# Substitutions in a nanobody designed against galectin

Target, a mammalian galectin: MAGSFNVPHRTSLPEGIRVGTVLRIRGLVPDKAGRFYVNLLCSEEPGSDAALHFNPRLDESTVVFNSLERGTWGAEERGSGIPFQRGQPFDVLLIATEDGFKAVIADSEYHHFRYRIPPGRVRALEVGGDLQLELVKIF

Starting nanobody binder, numbered sequentially along the chain: QWQLVESGGGLVQAGGSLRLSCTASGFTDDDYYSGWYRQTAGNEREWVAFIYGGRYKEYADSVKGRFTISRDNAKNTVYLQMNSLKPEDTAVYYCAALGDDEDEPSWGQGTPVTVSS

The predicted pose of the binder on its target:
């Protein structure tokens, strides 16, 4: 679905994520954005585990990747640089590979986050924070 | 929904090559996801390769170096060039596509590929 979305946005993934699944998120970073996120959640209930927390931080000039298990964040992974700019559009692919999620931003591989939680446990996609969301697709 | 028609499947000896085609009709979109999947009896569909637009491509580990996905936007056709085929590549091959204005992927009817020893 293309167009404007209310944020936070949530899409159910009742069959989870398989190898080869592609999540595409397109939008615009507002002029005063601090950070936004994409969560791959293991349930639709509050307090859910997150197989992936993908968190561009304009206020820290990096993108943070993490997992959430039973209320505890895992070890942070940070990519090189910040491939987002305030006031500019972005296009992110999150690709489920055999051994992790590959983040491709503006057609360039940015980071590969090895699985900590099996992707088949994912039940929802959530996008929120400081962004104007234009497109969310799951292929 | 797009209508997708696969072609190019058949019987081939191990070590041989086939080129699968998937032609879309119903509308055109320059930036869409499309891909190839395969399925053997009693098993779930397995991802093989995808292409986004005409540029970004990914392959399953089992086919890297042997298969190549490509797209001809003028013909609305996605190709899968399959080289160095093995008996393990025997399956029904399906193409799928998802445009920006669609909520769910469209699927073709499948084209069988048999690789004999």
């Amino acid at each position: 679905m293309a167009g404007s979305f209310n944020v936070p946005h949530r899409t159910s993934l009742p069959e989870g994520i398989r190898v080869g699944t592609v999540l595409r998120i397109r939008g615009l970073v507002p002029d005063k954005a601090g950070r936004f996120y994409v969560n791959l959640l293991c349930s639709e209930e509050p307090g859910s585990d997150a197989a992936l927390h993908f968190n561009p931080r304009l206020d820290e000039s990096t993108v943070v990747f993490n997992s959430l298990e039973r209320g505890t964040w895992g070890a942070e992974e940070r990519g090189s640089g910040i491939p987002f700019q305030r006031g500019q559009p972005f296009d992110v692919l999150l690709i489920a590979t055999e051994d992790g999620f590959k983040a491709v931003i503006a057609d360039s591989e940015y980071h590969h986050f090895r699985y900590r939680i099996p992707p088949g446990r994912v039940r929802a996609l959530e996008v929120g924070g400081d962004l104007q969301l234009e497109l969310v697709k799951i292929f | 929904q797009w209508q997708l028609v696969e072609s190019g499947g058949g019987l081939v000896q191990a070590g041989g090559s086939l080129r699968l085609s998937c032609t879309a009709s119903g509308f055109t979109d320059d930036d869409y996801y499309s891909g190839w999947y395969r399925q053997t009896a009693g098993n779930e569909r397995e991802w093989v390769a995808f292409i986004y637009g005409g540029r970004y491509k990914e392959y399953a580990d089992s086919v890297k170096g042997r298969f190549t996905i490509s797209r001809d936007n003028a013909k609305n056709t996605v190709y899968l060039q399959m080289n160095s085929l093995k008996p393990e590549d025997t399956a029904v091959y399906y193409c799928a596509a998802l445009g920006d204005d669609e909520d769910e992927p469209s699927w073709g009817q499948g084209t069988p590929v048999t690789v004999s020893s």

All structures and effects on binding described here are computational predictions, not measurements.

(1) The first variant carries Tyr32Phe/Tyr52Phe. Binder Tyr32, in CDR1, has no stable target contact, while Tyr52, in CDR2, lies against target Arg24 and hydrogen-bonds to it. The pair is expected to enhance affinity, and the variant becomes the current lead. Phe32 remains unengaged, and Phe52 gives up the hydrogen bond but touches both Arg24 and Leu93 of the target. Binder Leu98 loses contact with target Lys137. Added nonpolar packing may explain the gain, although neither substitution is tested alone.

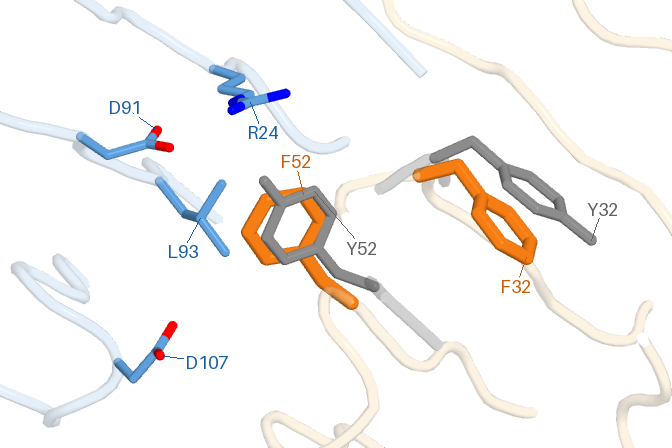
Tyr32Phe/Tyr52Phe near target Arg24 and Leu93, with old side chains in gray, new ones in orange and target residues in blue. The close-ups each come from a single predicted structure, whose polar contacts are dashed; the text follows the consensus of the predictions, so the two can differ.

(2) Tyr33Phe removes the hydroxyl from a CDR1 ring that rests on target Val22, Arg24, Leu93 and Phe139. Affinity is expected to rise, and the substitution joins the current lead. Phe33 keeps the same partners, and binder Arg55 now also packs against its salt-bridge partner, target Asp107. The hydroxyl may fit poorly on this largely nonpolar strand surface, but the ring's contacts show no clear cause.

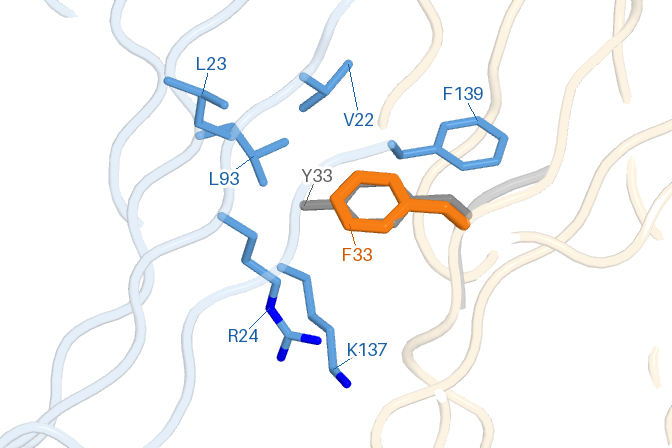
Tyr33Phe with target Val22, Arg24, Leu93 and Phe139.

(3) Phe33Asp/Arg55Gly replaces that same ring along with the CDR2 arginine that pairs with target Asp107. Predicted affinity is about the same, so the current lead stays. Asp33 forms a salt bridge with target Arg24 and touches target Phe139, Gly55 makes no lasting contact, and the CDR2 aromatic residues rearrange their packing. The new salt bridge may offset the interactions lost.

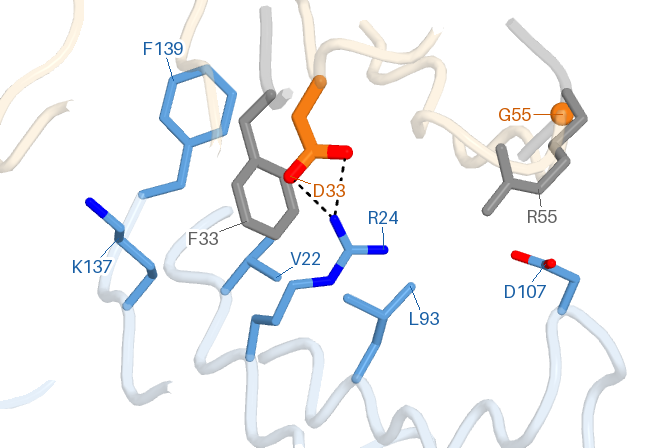
Phe33Asp/Arg55Gly with target Arg24, Asp107 and Phe139.

(4) Phe33Tyr/Arg55Asn again alters the ring on the target's Val22 patch and the partner of target Asp107. This combination is expected to reduce affinity and is not kept. Tyr33 touches target Val22 and Phe139 but not Arg24 or Leu93, and Asn55 finds no stable partner. Unlike in variant 3, no new salt bridge replaces the lost one, and variant 2 suggests that the restored hydroxyl also carries a cost.

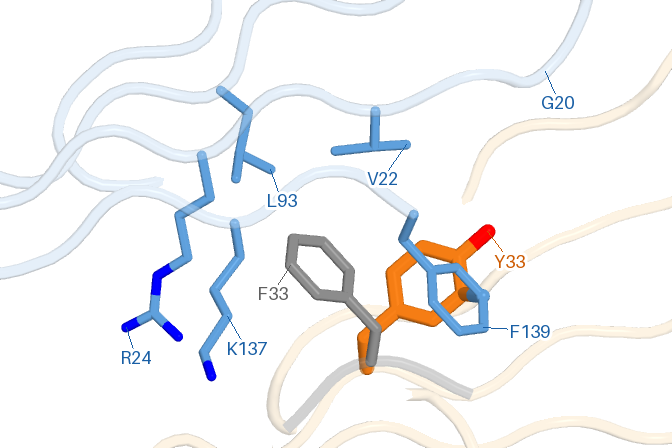
Phe33Tyr with target Val22, Arg24, Leu93 and Phe139.

(5) Gly53Ser adds a small polar side chain at a CDR2 position with no stable target contact. Affinity is expected to be essentially unchanged, and the current lead stands. Ser53 does not engage the target either, which probably explains the indifference.

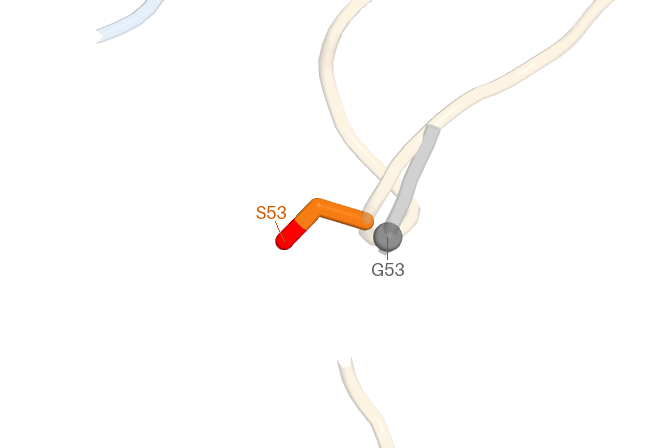
Gly53Ser, with no target residue near enough to be drawn.

(6) Gly35Met/Pro105Ile changes a CDR1 glycine that only grazes target Phe139 and a CDR3 proline that sits against the same ring. The variant is expected to reduce affinity greatly and is discarded. Both new side chains contact target Phe139, and Met35 also reaches target Val22. The added bulk may crowd the interface, or losing proline may loosen CDR3, but the two effects cannot be separated.

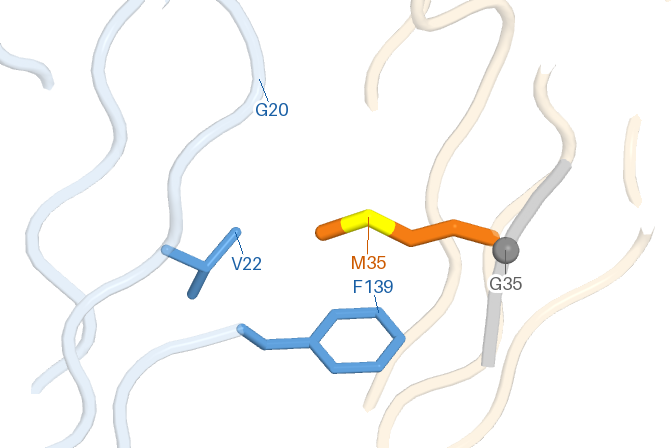
Gly35Met with target Gly20, Val22 and Phe139.

(7) Leu98Val shortens a CDR3 side chain that, in the current lead, contacts target Phe139 and once again Lys137. Lower affinity is expected, so leucine stays. Val98 retains only the Phe139 contact, and binder Arg55 no longer packs against target Asp107. Valine is plausibly too short to span both the phenylalanine ring and the neighboring lysine.

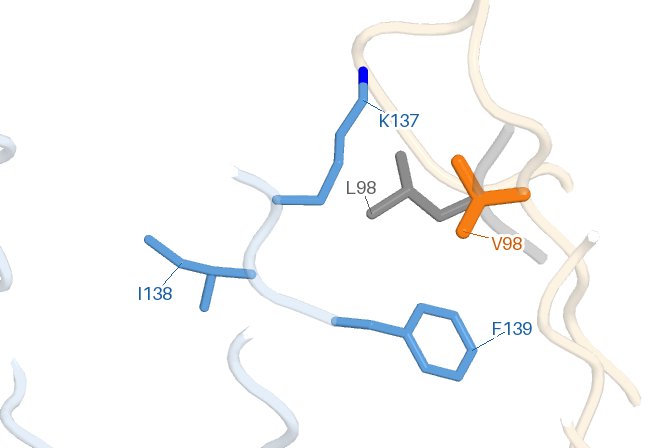
Leu98Val with target Lys137, Ile138 and Phe139.

(8) Leu98Trp/Asp100Met replaces that leucine together with a CDR3 aspartate that forms salt bridges with target Arg24 and Arg26, touches Leu135 and makes a backbone hydrogen bond with Lys137. A large reduction in affinity is expected, and neither substitution is kept. Trp98 contacts only target Phe139, and Met100 has no stable partner. Binder Phe33 also loses target Arg24 and Leu93. Removing the negative charge beside two arginines is a likely cause, though the bulky tryptophan may contribute.

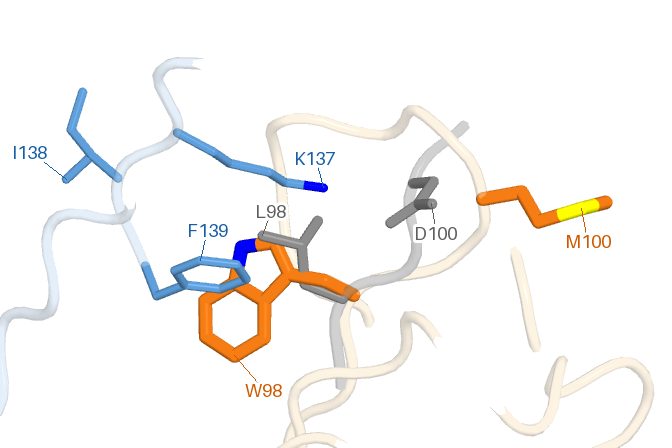
Leu98Trp/Asp100Met with target Lys137, Ile138 and Phe139, the previous binder overlaid on the new pose.

(9) Phe52Gln/Glu102Gln alters the CDR2 ring lying on target Arg24 and Leu93 and a CDR3 residue with a backbone hydrogen bond to target Lys137. Little change in affinity is expected, and the current lead is retained. Both glutamines preserve these contacts. Binder Asp31 gains a salt bridge to target Arg24, while binder Phe33 loses target Arg24 and Leu93. These shifts may cancel, and a backbone bond need not depend on side-chain charge.

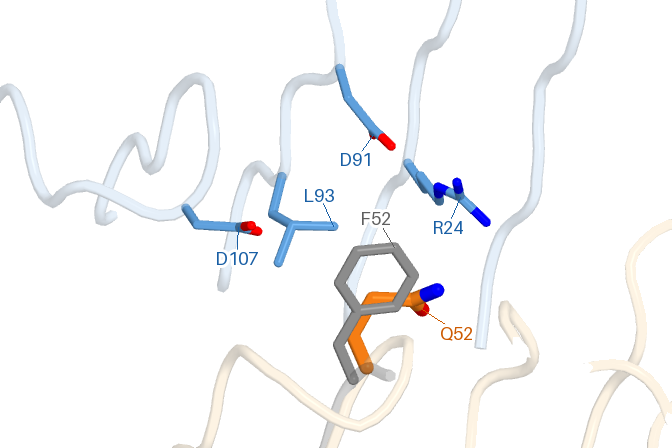
Phe52Gln with target Arg24, Asp91, Leu93 and Asp107.

(10) Gly35Ile places a branched side chain where the CDR1 glycine lightly brushes target Phe139. It is expected to reduce affinity sharply and is dropped. Ile35 does lie against that ring, so an added hydrophobic contact is not necessarily a gain. Taken with variant 6, this suggests that the site has little room for bulk or needs the backbone freedom of glycine.

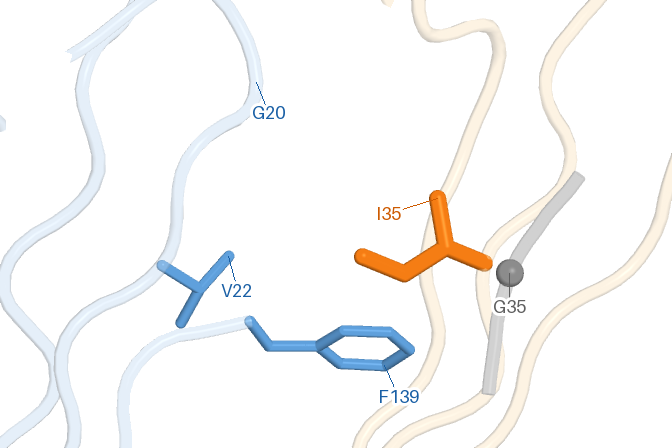
Gly35Ile with target Gly20, Val22 and Phe139.

(11) Ser34Ala removes a hydroxyl from a CDR1 residue in marginal contact with target Phe139. Expected affinity holds steady, and the current lead remains. Ala34 is equally peripheral, suggesting that the hydroxyl matters little. Binder Asp31 pairs with target Arg24 but also approaches the like-charged target Asp91.

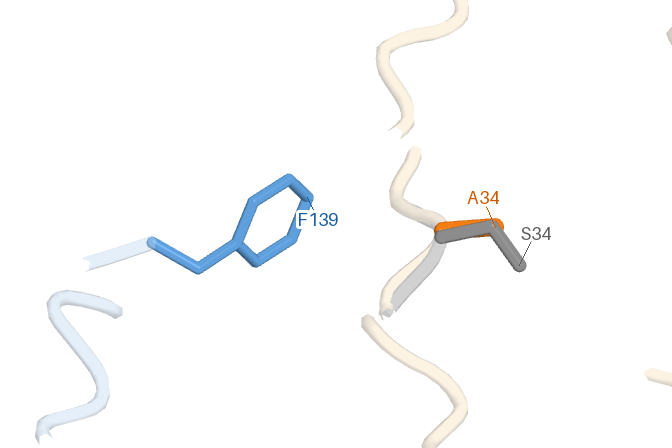
Ser34Ala with target Phe139.

(12) Tyr56Asp/Gly99His replaces a CDR2 ring resting on target Ile95 and Val104 and a CDR3 glycine that skims target Lys137. The pair is expected to reduce affinity substantially and is not adopted. The binder shifts on the target, with Asp56 close to the like-charged target Glu109 and His99 making a backbone hydrogen bond with target Arg24. Binder Phe33 and Phe52 both lose that arginine. Lost packing, charge repulsion and a disturbed CDR3 could each contribute.

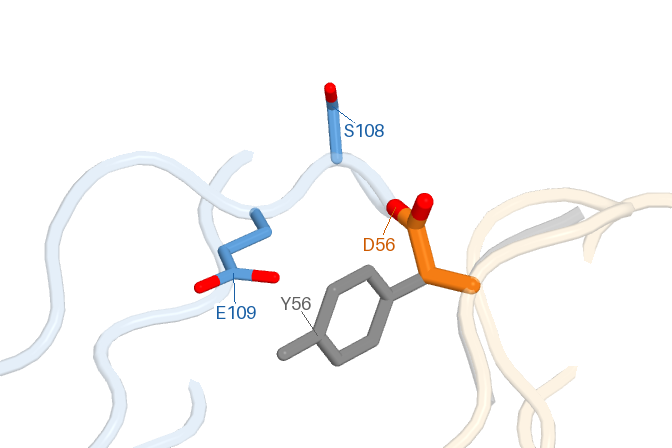
Tyr56Asp with target Ser108 and Glu109, the previous binder overlaid on the new pose.

(13) Glu58Arg reverses the charge of a CDR2 residue that lies against target Lys102 and forms a salt bridge with it. Affinity is expected to fall steeply, so glutamate is retained. Arg58 stays beside the lysine, and the exchange of attraction for repulsion most likely explains the loss.

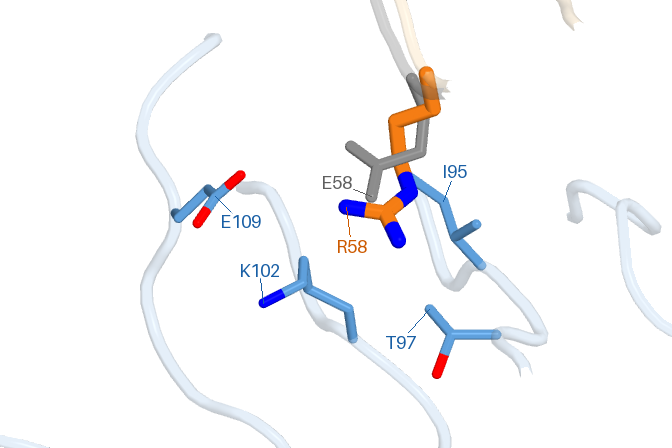
Glu58Arg with target Ile95, Thr97, Lys102 and Glu109.

(14) Leu98Thr puts a shorter, polar residue in place of the CDR3 leucine spanning target Lys137 and Phe139. It is expected to reduce affinity and is set aside. Thr98 touches only Phe139, a backbone hydrogen bond with Lys137 passes from binder Asp100 to Gly99, and binder Ala96 leaves Phe139. The similar result with valine points to reach or branching more than polarity.

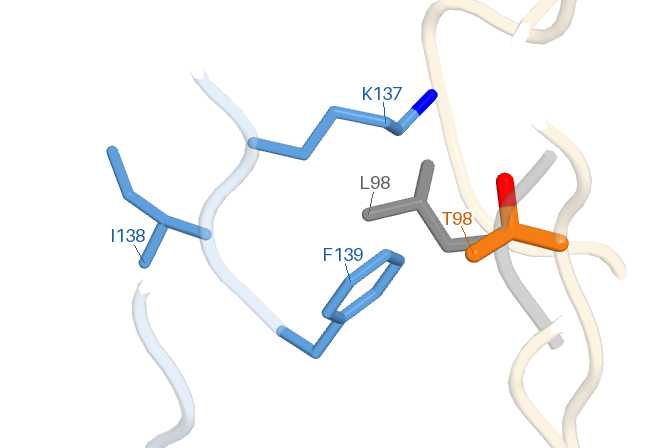
Leu98Thr with target Lys137, Ile138 and Phe139.

(15) Phe50Met exchanges a CDR2 ring on target Val22 and Ile95 for a flexible nonpolar chain. No appreciable change in affinity is expected, and the current lead keeps phenylalanine. Met50 holds target Val22 and trades Ile95 for Phe139, suggesting that hydrophobic contact matters more here than aromaticity.

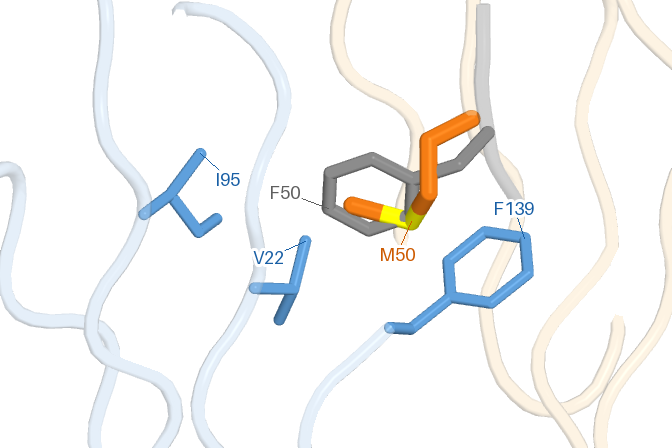
Phe50Met with target Val22, Ile95 and Phe139.

(16) Asp31Tyr replaces a CDR1 acid that only just reaches target Arg24. The substitution is expected to enhance affinity and enters the current lead. Tyr31 has no stable target contact, but its neighbors rearrange: binder Phe32 gains target Arg24, binder Phe50 gains target Gly20, and binder Phe52 gains target Val22. Binder Phe33 gives up target Val22, Arg24 and Leu93. The benefit appears indirect, and the contacts do not establish its cause.

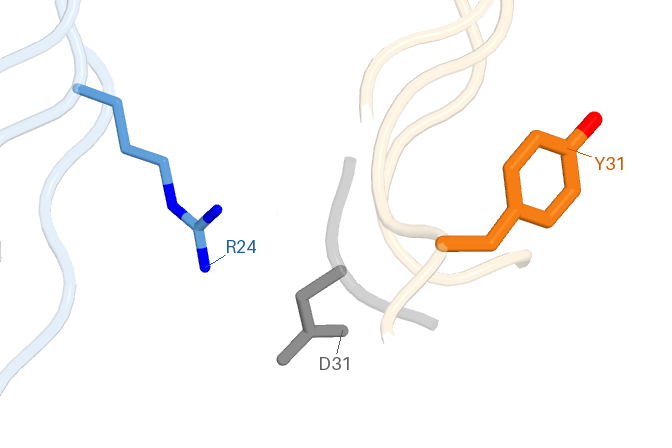
Asp31Tyr with target Arg24.

The best design overall is variant 16, which carries Asp31Tyr/Tyr32Phe/Tyr33Phe/Tyr52Phe. Its interface is modelled with confidence, and its predicted affinity is much higher than that of the starting nanobody.

Final sequence: QWQLVESGGGLVQAGGSLRLSCTASGFTDDYFFSGWYRQTAGNEREWVAFIFGGRYKEYADSVKGRFTISRDNAKNTVYLQMNSLKPEDTAVYYCAALGDDEDEPSWGQGTPVTVSS

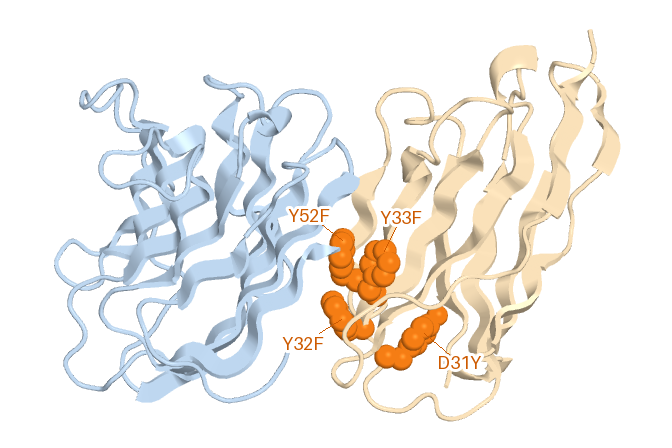
The final complex, with the target in pale blue, the binder in pale orange and the side chains that differ from the start as orange spheres.

Against this galectin, the predictions favor nonpolar side chains over the strand surface formed by target Val22, Leu93, Ile95 and Phe139. Binder Phe32, Phe33, Phe50, Phe52, Leu98 and Pro105 cover this patch, flanked by binder Trp47 on target Val19 and Gly20 and binder Tyr56 on target Val104. In the binder, phenylalanine is preferred to tyrosine at position 33, and at 32 and 52 taken together, while leucine is preferred to shorter residues at 98 and tyrosine to aspartate at 31. Rings are not always required, since methionine is tolerated at 50, as are aspartate at 33 and glutamine at 52 within double substitutions.

Around the patch, the predictions favor acids facing the target's basic residues: binder Glu58 for target Lys102 and, on less direct evidence, binder Asp100 for target Arg24 and Arg26. Backbone hydrogen bonds also tie CDR3 to target Lys137. The predictions argue against a positive charge at binder position 58 and bulk in place of binder Gly35, as well as Leu98Trp/Asp100Met and Tyr56Asp/Gly99His, whose large costs cannot be assigned to a single substitution.